The binder covers a mostly greasy face of the target, where exposed strands meet a polar loop and a methionine-rich stretch near the chain's end. The target is a cupin type-2 domain-containing protein from Pseudomonadota; the binder is an 87-residue helical minibinder. Every structure and every outcome below was computed by a model, and none was measured.

Target sequence: MTTTKQAVPVWHRVMRGAIVTVTLSLVSVMAYAGQCPADKRVADGQGQRPGATEPKGVADTVRASTDLSKEPAAVAGRLLRLRQLDVQPGGIVPWHSHNNRPAIIYIVSGEIVEYASNCAVPIVHRAGDVTAERNGTSHWWKNEGGSPAVLLSSDLFPVEMKMDPHTM

Starting binder sequence: GEQMSLEAFKKMMGKFLNIYEKYKENPEISLLEEFDKELKEDKEKHPILFLVIKNLVKEVEKVKKDEKLALKLTKQFYDFMYDNLFI

A model of the two together, with the target as the first chain:
């Protein structure tokens, strides 16, 4: 004589226990790769103010140049250059314009801060960062860190100024 | 490689301005010939700066009798180069 006892389900007012779900949040560290943040880009002259007007603690060495006036894709009065800048701690690249000198900057080592006329905030550049500079960029740079910053700069360097006596 | 320095640029421009003063005292002086002669060591150390400044000297040579215009061109060139000496 086998008595089968069926368990009766017990209906509780289910306290829906908060399942603590540990959500692994991937915090996307959007490293500014030596760029103005998209939401901080402003019109030229609305960003960082003009800084120092004299260089400090900066060595600037032309590593190579090509006279483009002698090339089949000739650009009159221009050198294509590669320069190395060595910027000591506290070193300053003073305020200047790229309105007539496009450039590409690669950070070899260290850190350096750019204060640009078209960015509302300072831009931190670190090793491996790359930036391009062209018409509408005016800026100054400072090594705010404790170590030397080493940069490579490629530019189209003007060897002539257009001189028109009537417009002077 | 060549050092691109504001100090070297200012020194070489100073030498050119002194050459212009010599021309004012002796109008037979060729600014180009005197520039090549006096800045020989500067050319060895700073060939790109020498090239760019020599291009100014070529333009000033054409108008050297008009001191006002010569100095105006020289100042405009100085300001133009200031932007191009940096990163």
């Amino acid at each position: 004589m086998t008595t089968t006892k069926q368990a009766v389900p017990v209906w509780h007012r289910v306290m829906r226990g908060a399942i603590v779900t540990v959500t692994l949040s991937l915090v996307s560290v959007m490293a500014y790769a030596g760029q103005c943040p998209a939401d901080k880009r402003v019109a030229d002259g609305q960003g960082q103010r003009p800084g120092a007007t004299e260089p400090k603690g900066v060595a600037d060495t032309v590593r190579a140049s090509t006279d483009l006036s002698k090339e089949p894709a000739a650009v009159a009065g221009r050198l294509l250059r590669l320069r190395q800048l060595d910027v000591q701690p506290g070193g300053i690249v003073p305020w200047h314009s790229h309105n007539n000198r496009p450039a590409i900057i690669y950070i070899v080592s260290g850190e350096i801060v750019e204060y640009a006329s078209n960015c509302a905030v300072p831009i931190v550049h670190r090793a491996g960062d790359v930036t391009a500079e062209r018409n509408g960029t005016s800026h100054w740079w400072k090594n705010e860190g404790g170590s030397p910053a080493v940069l490579l700069s490629s530019d189209l360097f003007p060897v002539e100024m257009k001189m028109d006596p009537h417009t002077m | 490689g060549e050092q691109m320095s504001l100090e070297a640029f200012k020194k070489m421009m100073g030498k050119f301005l002194n050459i212009y003063e010599k021309y004012k005292e002796n109008p037979e002086i060729s600014l180009l010939e005197e520039f090549d002669k006096e800045l020989k060591e500067d050319k060895e150390k700073h060939p790109i700066l020498f090239l760019v400044i020599k291009n100014l000297v070529k333009e000033v040579e054409k108008v050297k009798k008009d001191e006002k215009l010569a100095l105006k061109l020289t100042k405009q060139f100085y300001d133009f180069m200031y932007d191009n000496l940096f990163i």

In this first baseline, three regions of the binder met the target. Near its start, the backbones of Glu2 and Met4 paired with target Val62 and Asp60, the Gln3 side chain hydrogen-bonded to target Thr61, and Lys10 formed a salt bridge with target Glu54. Helices 3 and 4 lay against target Phe157 to Met168. At the tail, Ile87 sat among target Leu85, Val93, Ile105, Trp141 and Leu151.

### Design 1: Ile87

The swap was valine in place of Ile87, in the C-terminal loop. It ranked far worse than the baseline, which stayed unchanged. Ile87 had packed against that greasy group, while its backbone hydrogen-bonded to target His96 and His98. The model gave no trustworthy pose for the variant, so its new contacts can't be read. Valine is also greasy but smaller, and may have filled the site less well.

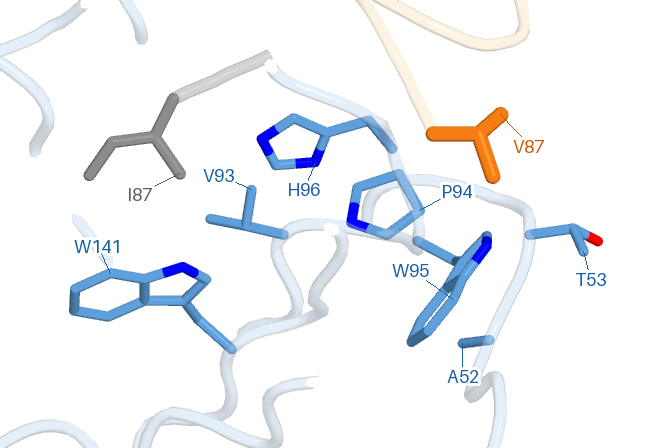
Valine in place of Ile87, modelled onto the baseline's pose, with the old side chain gray, the new one orange and target residues, including Val93, His96 and Trp141, blue. Here and below, any dashes link polar atoms that lie close in one sampled model; the text counts only contacts that most of the models share.

### Design 2: Lys62 and Tyr82

Glutamate in place of Lys62 (helix 3) was combined with histidine in place of Tyr82 (helix 4). The pair was predicted to be very damaging, and the baseline was kept. Lys62 had no lasting contact with the target; the Tyr82 side chain had hydrogen-bonded to the backbone of target Thr53. With no reliable pose, the two swaps can't be told apart, though the first did reverse a charge.

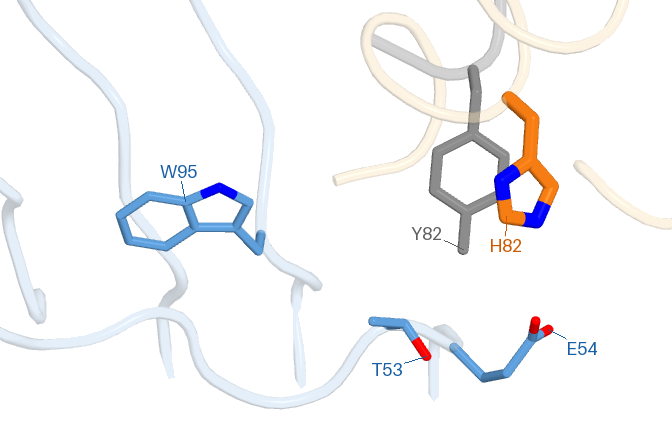
Histidine in place of Tyr82, modelled onto the baseline's pose, near target Thr53, Glu54 and Trp95.

### Design 3: Glu59 and Gln76

Aspartate in place of Glu59 (helix 3) came with arginine in place of Gln76 (helix 4). By the score this design was far inferior, so the baseline stood. Glu59 had packed against target Met163 and Gln76 against target Met168. The variant's placement was too uncertain to interpret. Aspartate is shorter and arginine adds a charge beside a greasy methionine; either may have hurt.

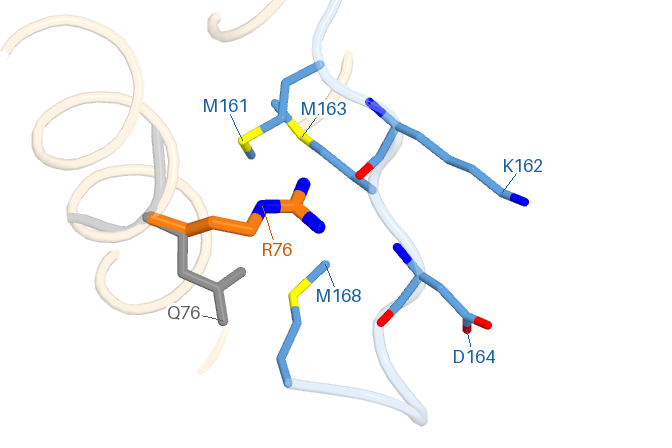
Arginine in place of Gln76, modelled onto the baseline's pose, near target Met161, Met163 and Met168.

### Design 4: Glu2 and Asp83

Here arginine took the place of Glu2, in the N-terminal loop, and serine the place of Asp83, in helix 4. Predicted affinity decreased greatly and the baseline held. Glu2 had paired with target Val62 through its backbone. The Asp83 side chain had hydrogen-bonded to the backbone of target Ser97, and its own backbone to target Arg101. No dependable pose emerged. Serine is shorter than aspartate and uncharged, so it may have been a poor substitute, but the blame can't be divided.

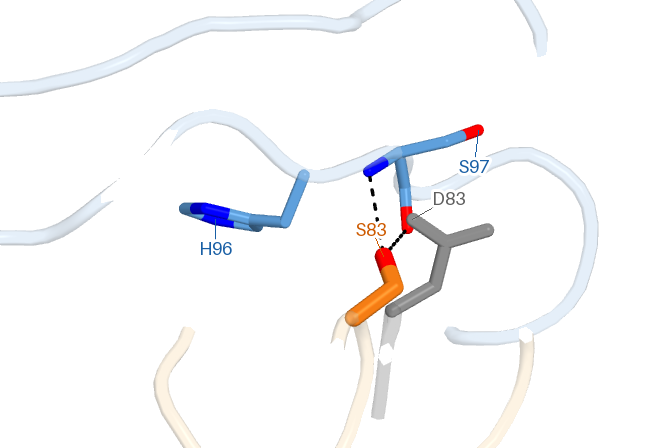
Serine in place of Asp83, near target His96 and Ser97.

### Design 5: Leu69 and Tyr82

Lysine in place of Leu69 was paired with histidine in place of Tyr82, both in helix 4. Predicted binding was stronger, and this design became the baseline. Leu69 had packed on target Pro165, whereas Lys69 only grazed target Met168. The side chain of His82 hydrogen-bonded to the backbone of target Trp95, replacing tyrosine's bond to Thr53. Elsewhere, Asn55 gained packing on target Glu160 and Phe77 on target Met161, while Leu56, Lys72 and Gln76 lost methionine contacts. Histidine, being polar, could still hydrogen-bond here, but the gain belongs to the pair.

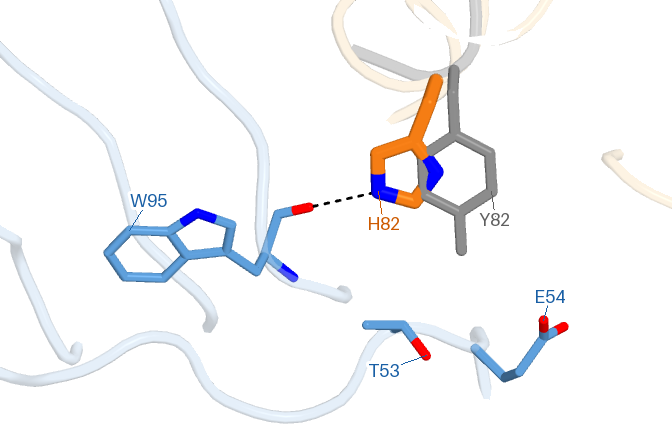
Histidine in place of Tyr82, near target Thr53, Glu54 and Trp95.

### Design 6: Glu2 and Phe77

Leucine was placed at two positions, in place of Glu2 and in place of Phe77 (helix 4). The result ranked far worse, and the baseline was retained. Glu2 had paired with target Val62 by backbone and also packed on it; Phe77 had packed on target Met161. The model could not settle on a pose. One swap removed a charge and the other an aromatic ring, and nothing here separates their effects.

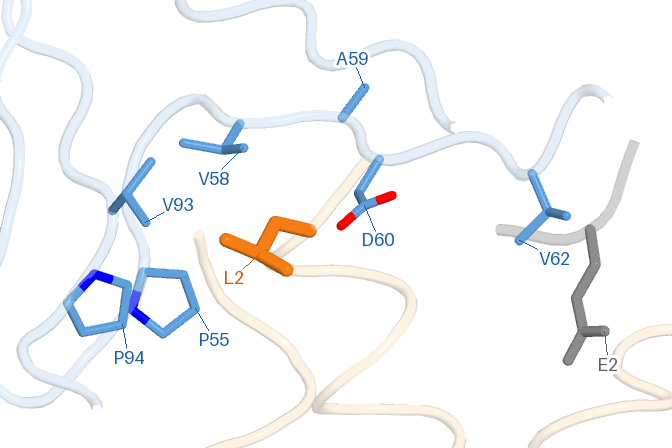
Leucine in place of Glu2, modelled onto the baseline's pose, near target Asp60, Val62 and Pro94.

### Design 7: Leu31

Valine in place of Leu31 was a single swap in helix 2. It was inferior by the score, and the baseline did not change. Neither side chain made a steady contact with the target, so the interface does not explain the drop. Valine is smaller, and the loss may lie within the binder itself.

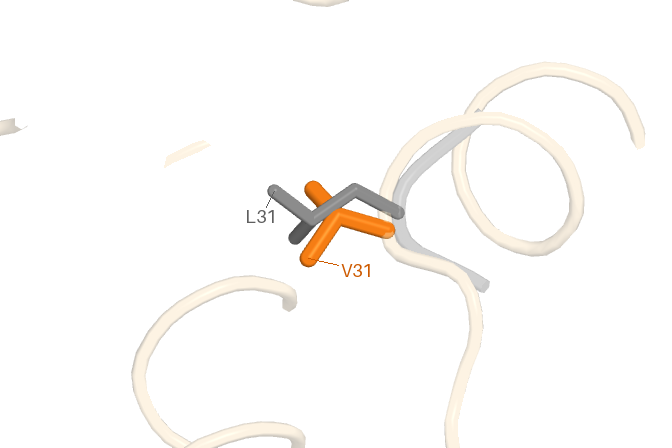
Valine in place of Leu31, with no target residue close enough to be drawn.

### Design 8: Gln76

This design had isoleucine in place of Gln76, alone. Predicted affinity decreased, leaving the baseline in place. Gln76 had packed on target Met161; Ile76 kept that contact and added target Met163. Around it, however, His82 lost its bond to the Trp95 backbone, Glu59 its packing on Met163 and Phe80 its packing on Glu160. A greasier side chain gained local contact, yet that apparently did not make up for the losses around it.

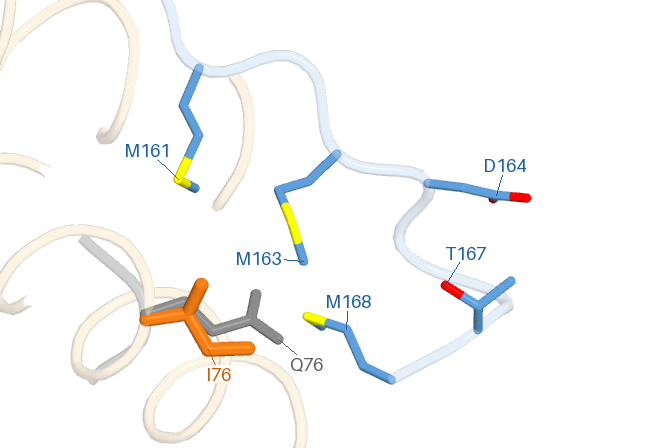
Isoleucine in place of Gln76, near target Met161, Met163 and Met168.

### Design 9: Val52 and Phe80

Alanine in place of Val52 (helix 3) was tried with tyrosine in place of Phe80 (helix 4). The pair was predicted to be damaging, so the baseline remained. Val52 had packed on target Phe157 and Val159, but Ala52 hardly reached Val159. Tyr80 gained a hydrogen bond to target Asn100 and kept Pro158 and Met161, but lost Glu160. His82 switched its bond from Trp95 to Thr53. Alanine was probably too small for this greasy patch, though tyrosine's share is unknown.

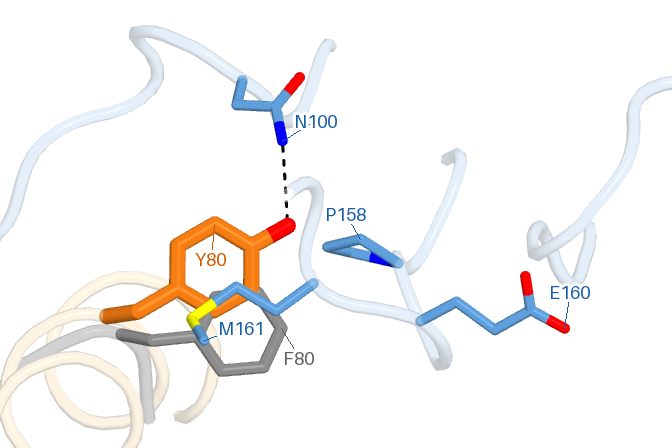
Tyrosine in place of Phe80, near target Asn100, Pro158, Glu160 and Met161.

### Design 10: Lys72 and Asp83

Leucine in place of Lys72 joined histidine in place of Asp83, both in helix 4. Predicted binding was far weaker, and the baseline carried on. Lys72 had only brushed target Thr167, while Asp83 held the Ser97 backbone with its side chain and Arg101 with its backbone. The variant yielded no pose worth reading. Like serine earlier, histidine lacks aspartate's negative charge, which may matter here; again, a second swap clouds the point.

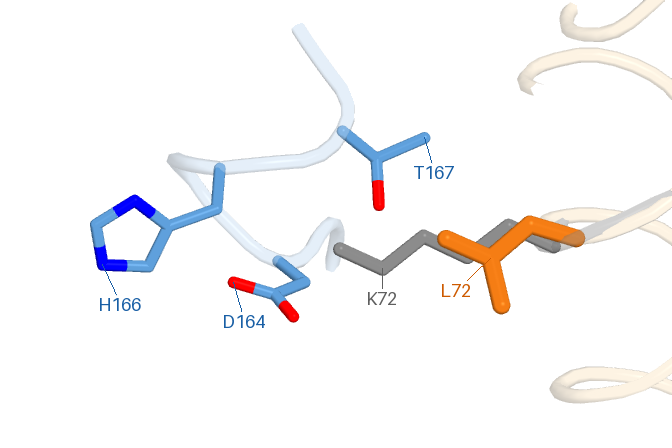
Leucine in place of Lys72, modelled onto the baseline's pose, near target Asp164, His166 and Thr167.

### Design 11: Leu73 and Ile87

Phenylalanine in place of Leu73 (helix 4) accompanied tyrosine in place of Ile87. This ranked far worse, and the baseline stayed. Phe73 widened its packing from target Met163 to Met161, Lys162 and Met163. Tyr87 gave up Leu85, Ile105 and Trp141 for a set including Pro55, Val58, Pro94 and His96. Asn55, Gln76 and Phe80 each lost a contact too. Tyrosine was probably too large and polar for isoleucine's greasy site, though Phe73 may have contributed.

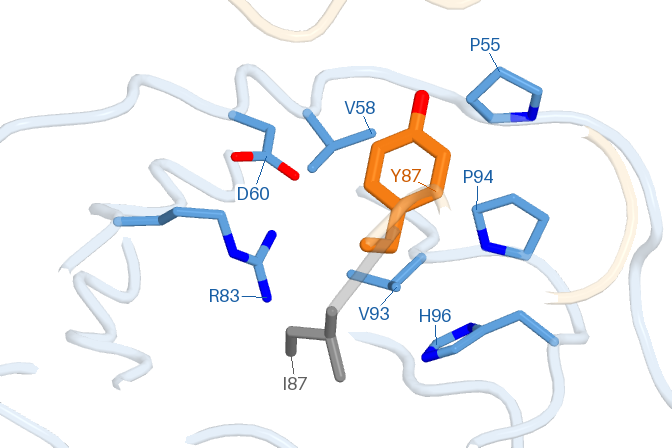
Tyrosine in place of Ile87, near target Pro55, Asp60, Val93 and His96.

### Design 12: Lys69 and Gln76

Glutamate in place of Lys69 was combined with methionine in place of Gln76. The design was far inferior by the score and the baseline was unchanged. Lys69 had just touched target Met168, and Gln76 had packed on target Met161. No pose could be trusted. The first swap reversed a charge and the second removed a polar group; their effects remain tangled.

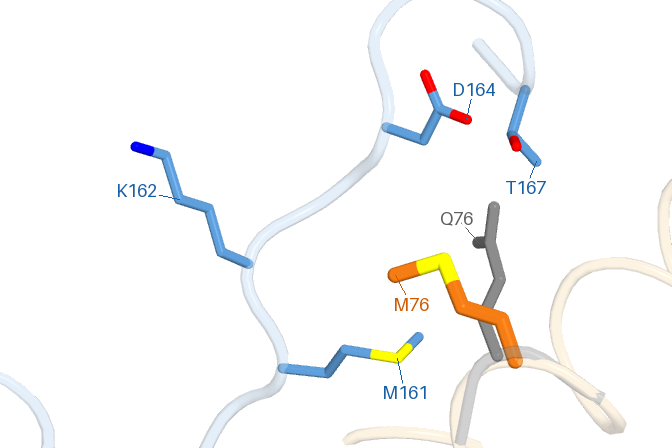
Methionine in place of Gln76, modelled onto the baseline's pose, near target Met161, Asp164 and Thr167.

### Design 13: Gln3 and Phe80

Glycine in place of Gln3, in the N-terminal loop, came with tryptophan in place of Phe80. Predicted affinity decreased greatly, so the baseline was kept. Gln3 had hydrogen-bonded to and packed on target Thr61; Gly3 merely skimmed Asp60. Trp80 kept packing on Pro158, Glu160 and Met161. His82 also lost its bond to Trp95. Glycine has no side chain to replace glutamine's contacts, a likely part of the cost, but tryptophan is not cleared.

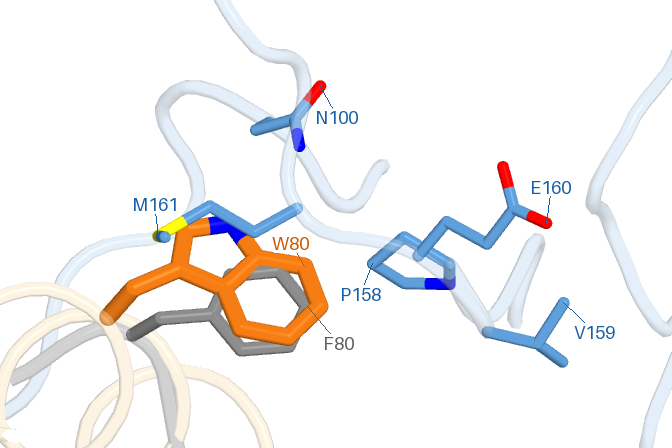
Tryptophan in place of Phe80, near target Asn100, Pro158, Glu160 and Met161.

### Design 14: Leu56

The only swap was phenylalanine in place of Leu56, in helix 3. It was predicted to be advantageous and became the baseline. Neither residue held a steady target contact, and Val52 even lost its packing on target Phe157. The contacts therefore leave the gain unexplained; the larger aromatic side chain may help inside the binder.

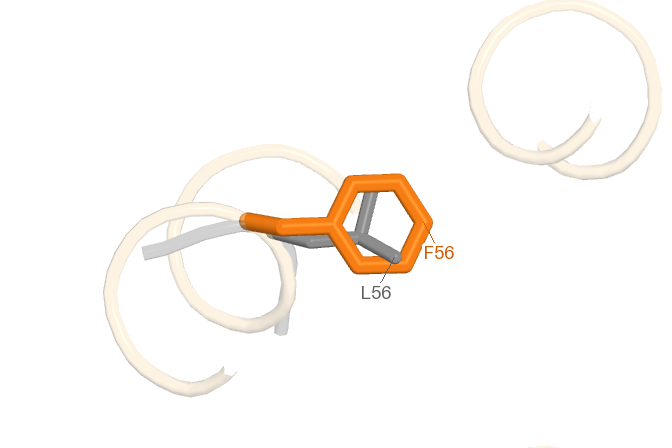
Phenylalanine in place of Leu56, with no target residue close enough to be drawn.

### Design 15: Leu6 and Leu85

Tryptophan in place of Leu6 (helix 1) was joined by methionine in place of Leu85 (helix 4). This design ranked better and was carried forward as the baseline. Trp6 still packed on target Pro55, and Met85, like Leu85, barely met Asp60 and Arg83. Val52 regained Phe157, while His82 added packing on Thr53 and a bond to its backbone. Tryptophan's larger aromatic surface may suit the proline, but the swaps were not separated.

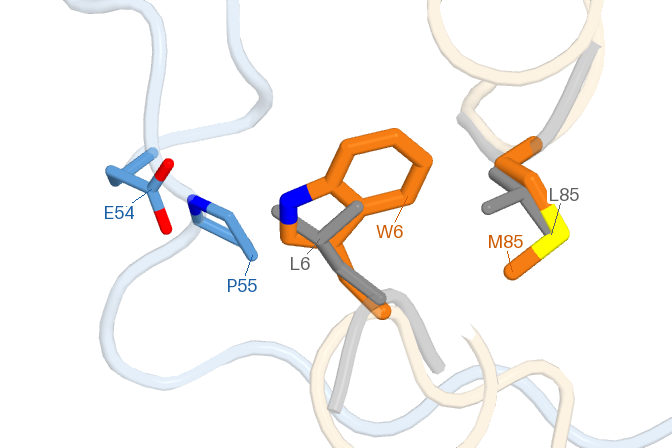
Tryptophan in place of Leu6 and methionine in place of Leu85, with target Glu54 and Pro55.

### Design 16: Ile48 and Phe77

Valine in place of Ile48 (helix 3) was tested with leucine in place of Phe77. Predicted binding was weaker, and the baseline stood. Val48 kept target Leu79 and Phe157 but lost Val62; Leu77 still packed on Met161. The smaller valine probably covered less of the greasy strand surface, though leucine may share the blame.

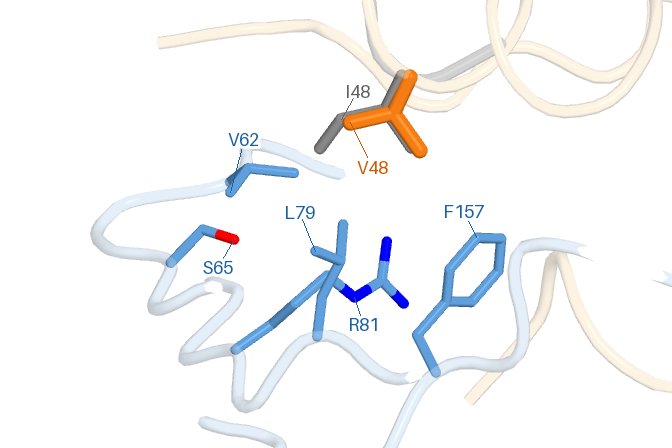
Valine in place of Ile48, near target Val62, Leu79 and Phe157.

### The best design

Design 15 was the overall best, and ranked far better than the starting binder. It carried Trp6, Phe56, Lys69, His82 and Met85.

Final binder sequence: GEQMSWEAFKKMMGKFLNIYEKYKENPEISLLEEFDKELKEDKEKHPILFLVIKNFVKEVEKVKKDEKKALKLTKQFYDFMHDNMFI

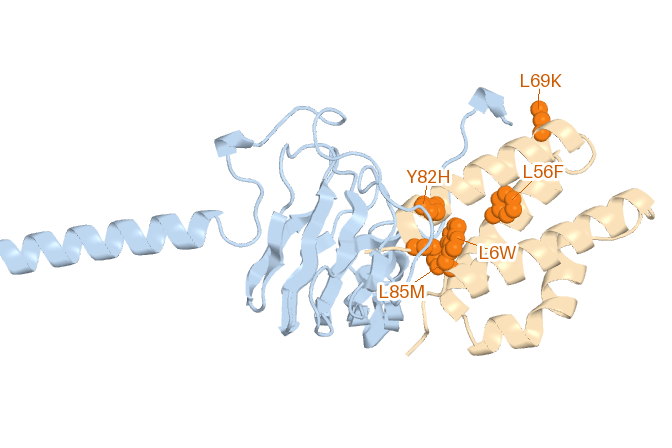
The whole final complex, with the target pale blue, the binder pale orange and the side chains that differ from the start shown as orange spheres.

### What this target wants from a binder

The predictions favored isoleucine at 87, amid target Leu85, Val93, Ile105 and Trp141: valine alone failed there, as did tyrosine in a pair. They favored aspartate at 83, facing the Ser97 backbone, since serine and histidine both sat in failing pairs. Histidine at 82 suited the Thr53 and Trp95 backbones in the winning background, despite failing beside Glu62.

Against target Phe157 to Met163, they favored keeping Ile48, Val52, Phe77 and Phe80 at full size and greasy, though every test there was paired. Gln76 is best kept: isoleucine lost alone, and arginine and methionine lost in pairs. At the N-terminal edge, glutamine at 3 for Thr61 and tryptophan at 6 for Pro55 looked favorable, with the same doubt. Lys10, opposite Glu54, and Asn84, bonded to Arg101, were never tested.

The predictions advise against shrinking greasy contacts, reversing charges at 62 or 69, and judging a swap by its contacts alone: Leu31 and Phe56 mattered without steadily touching the target.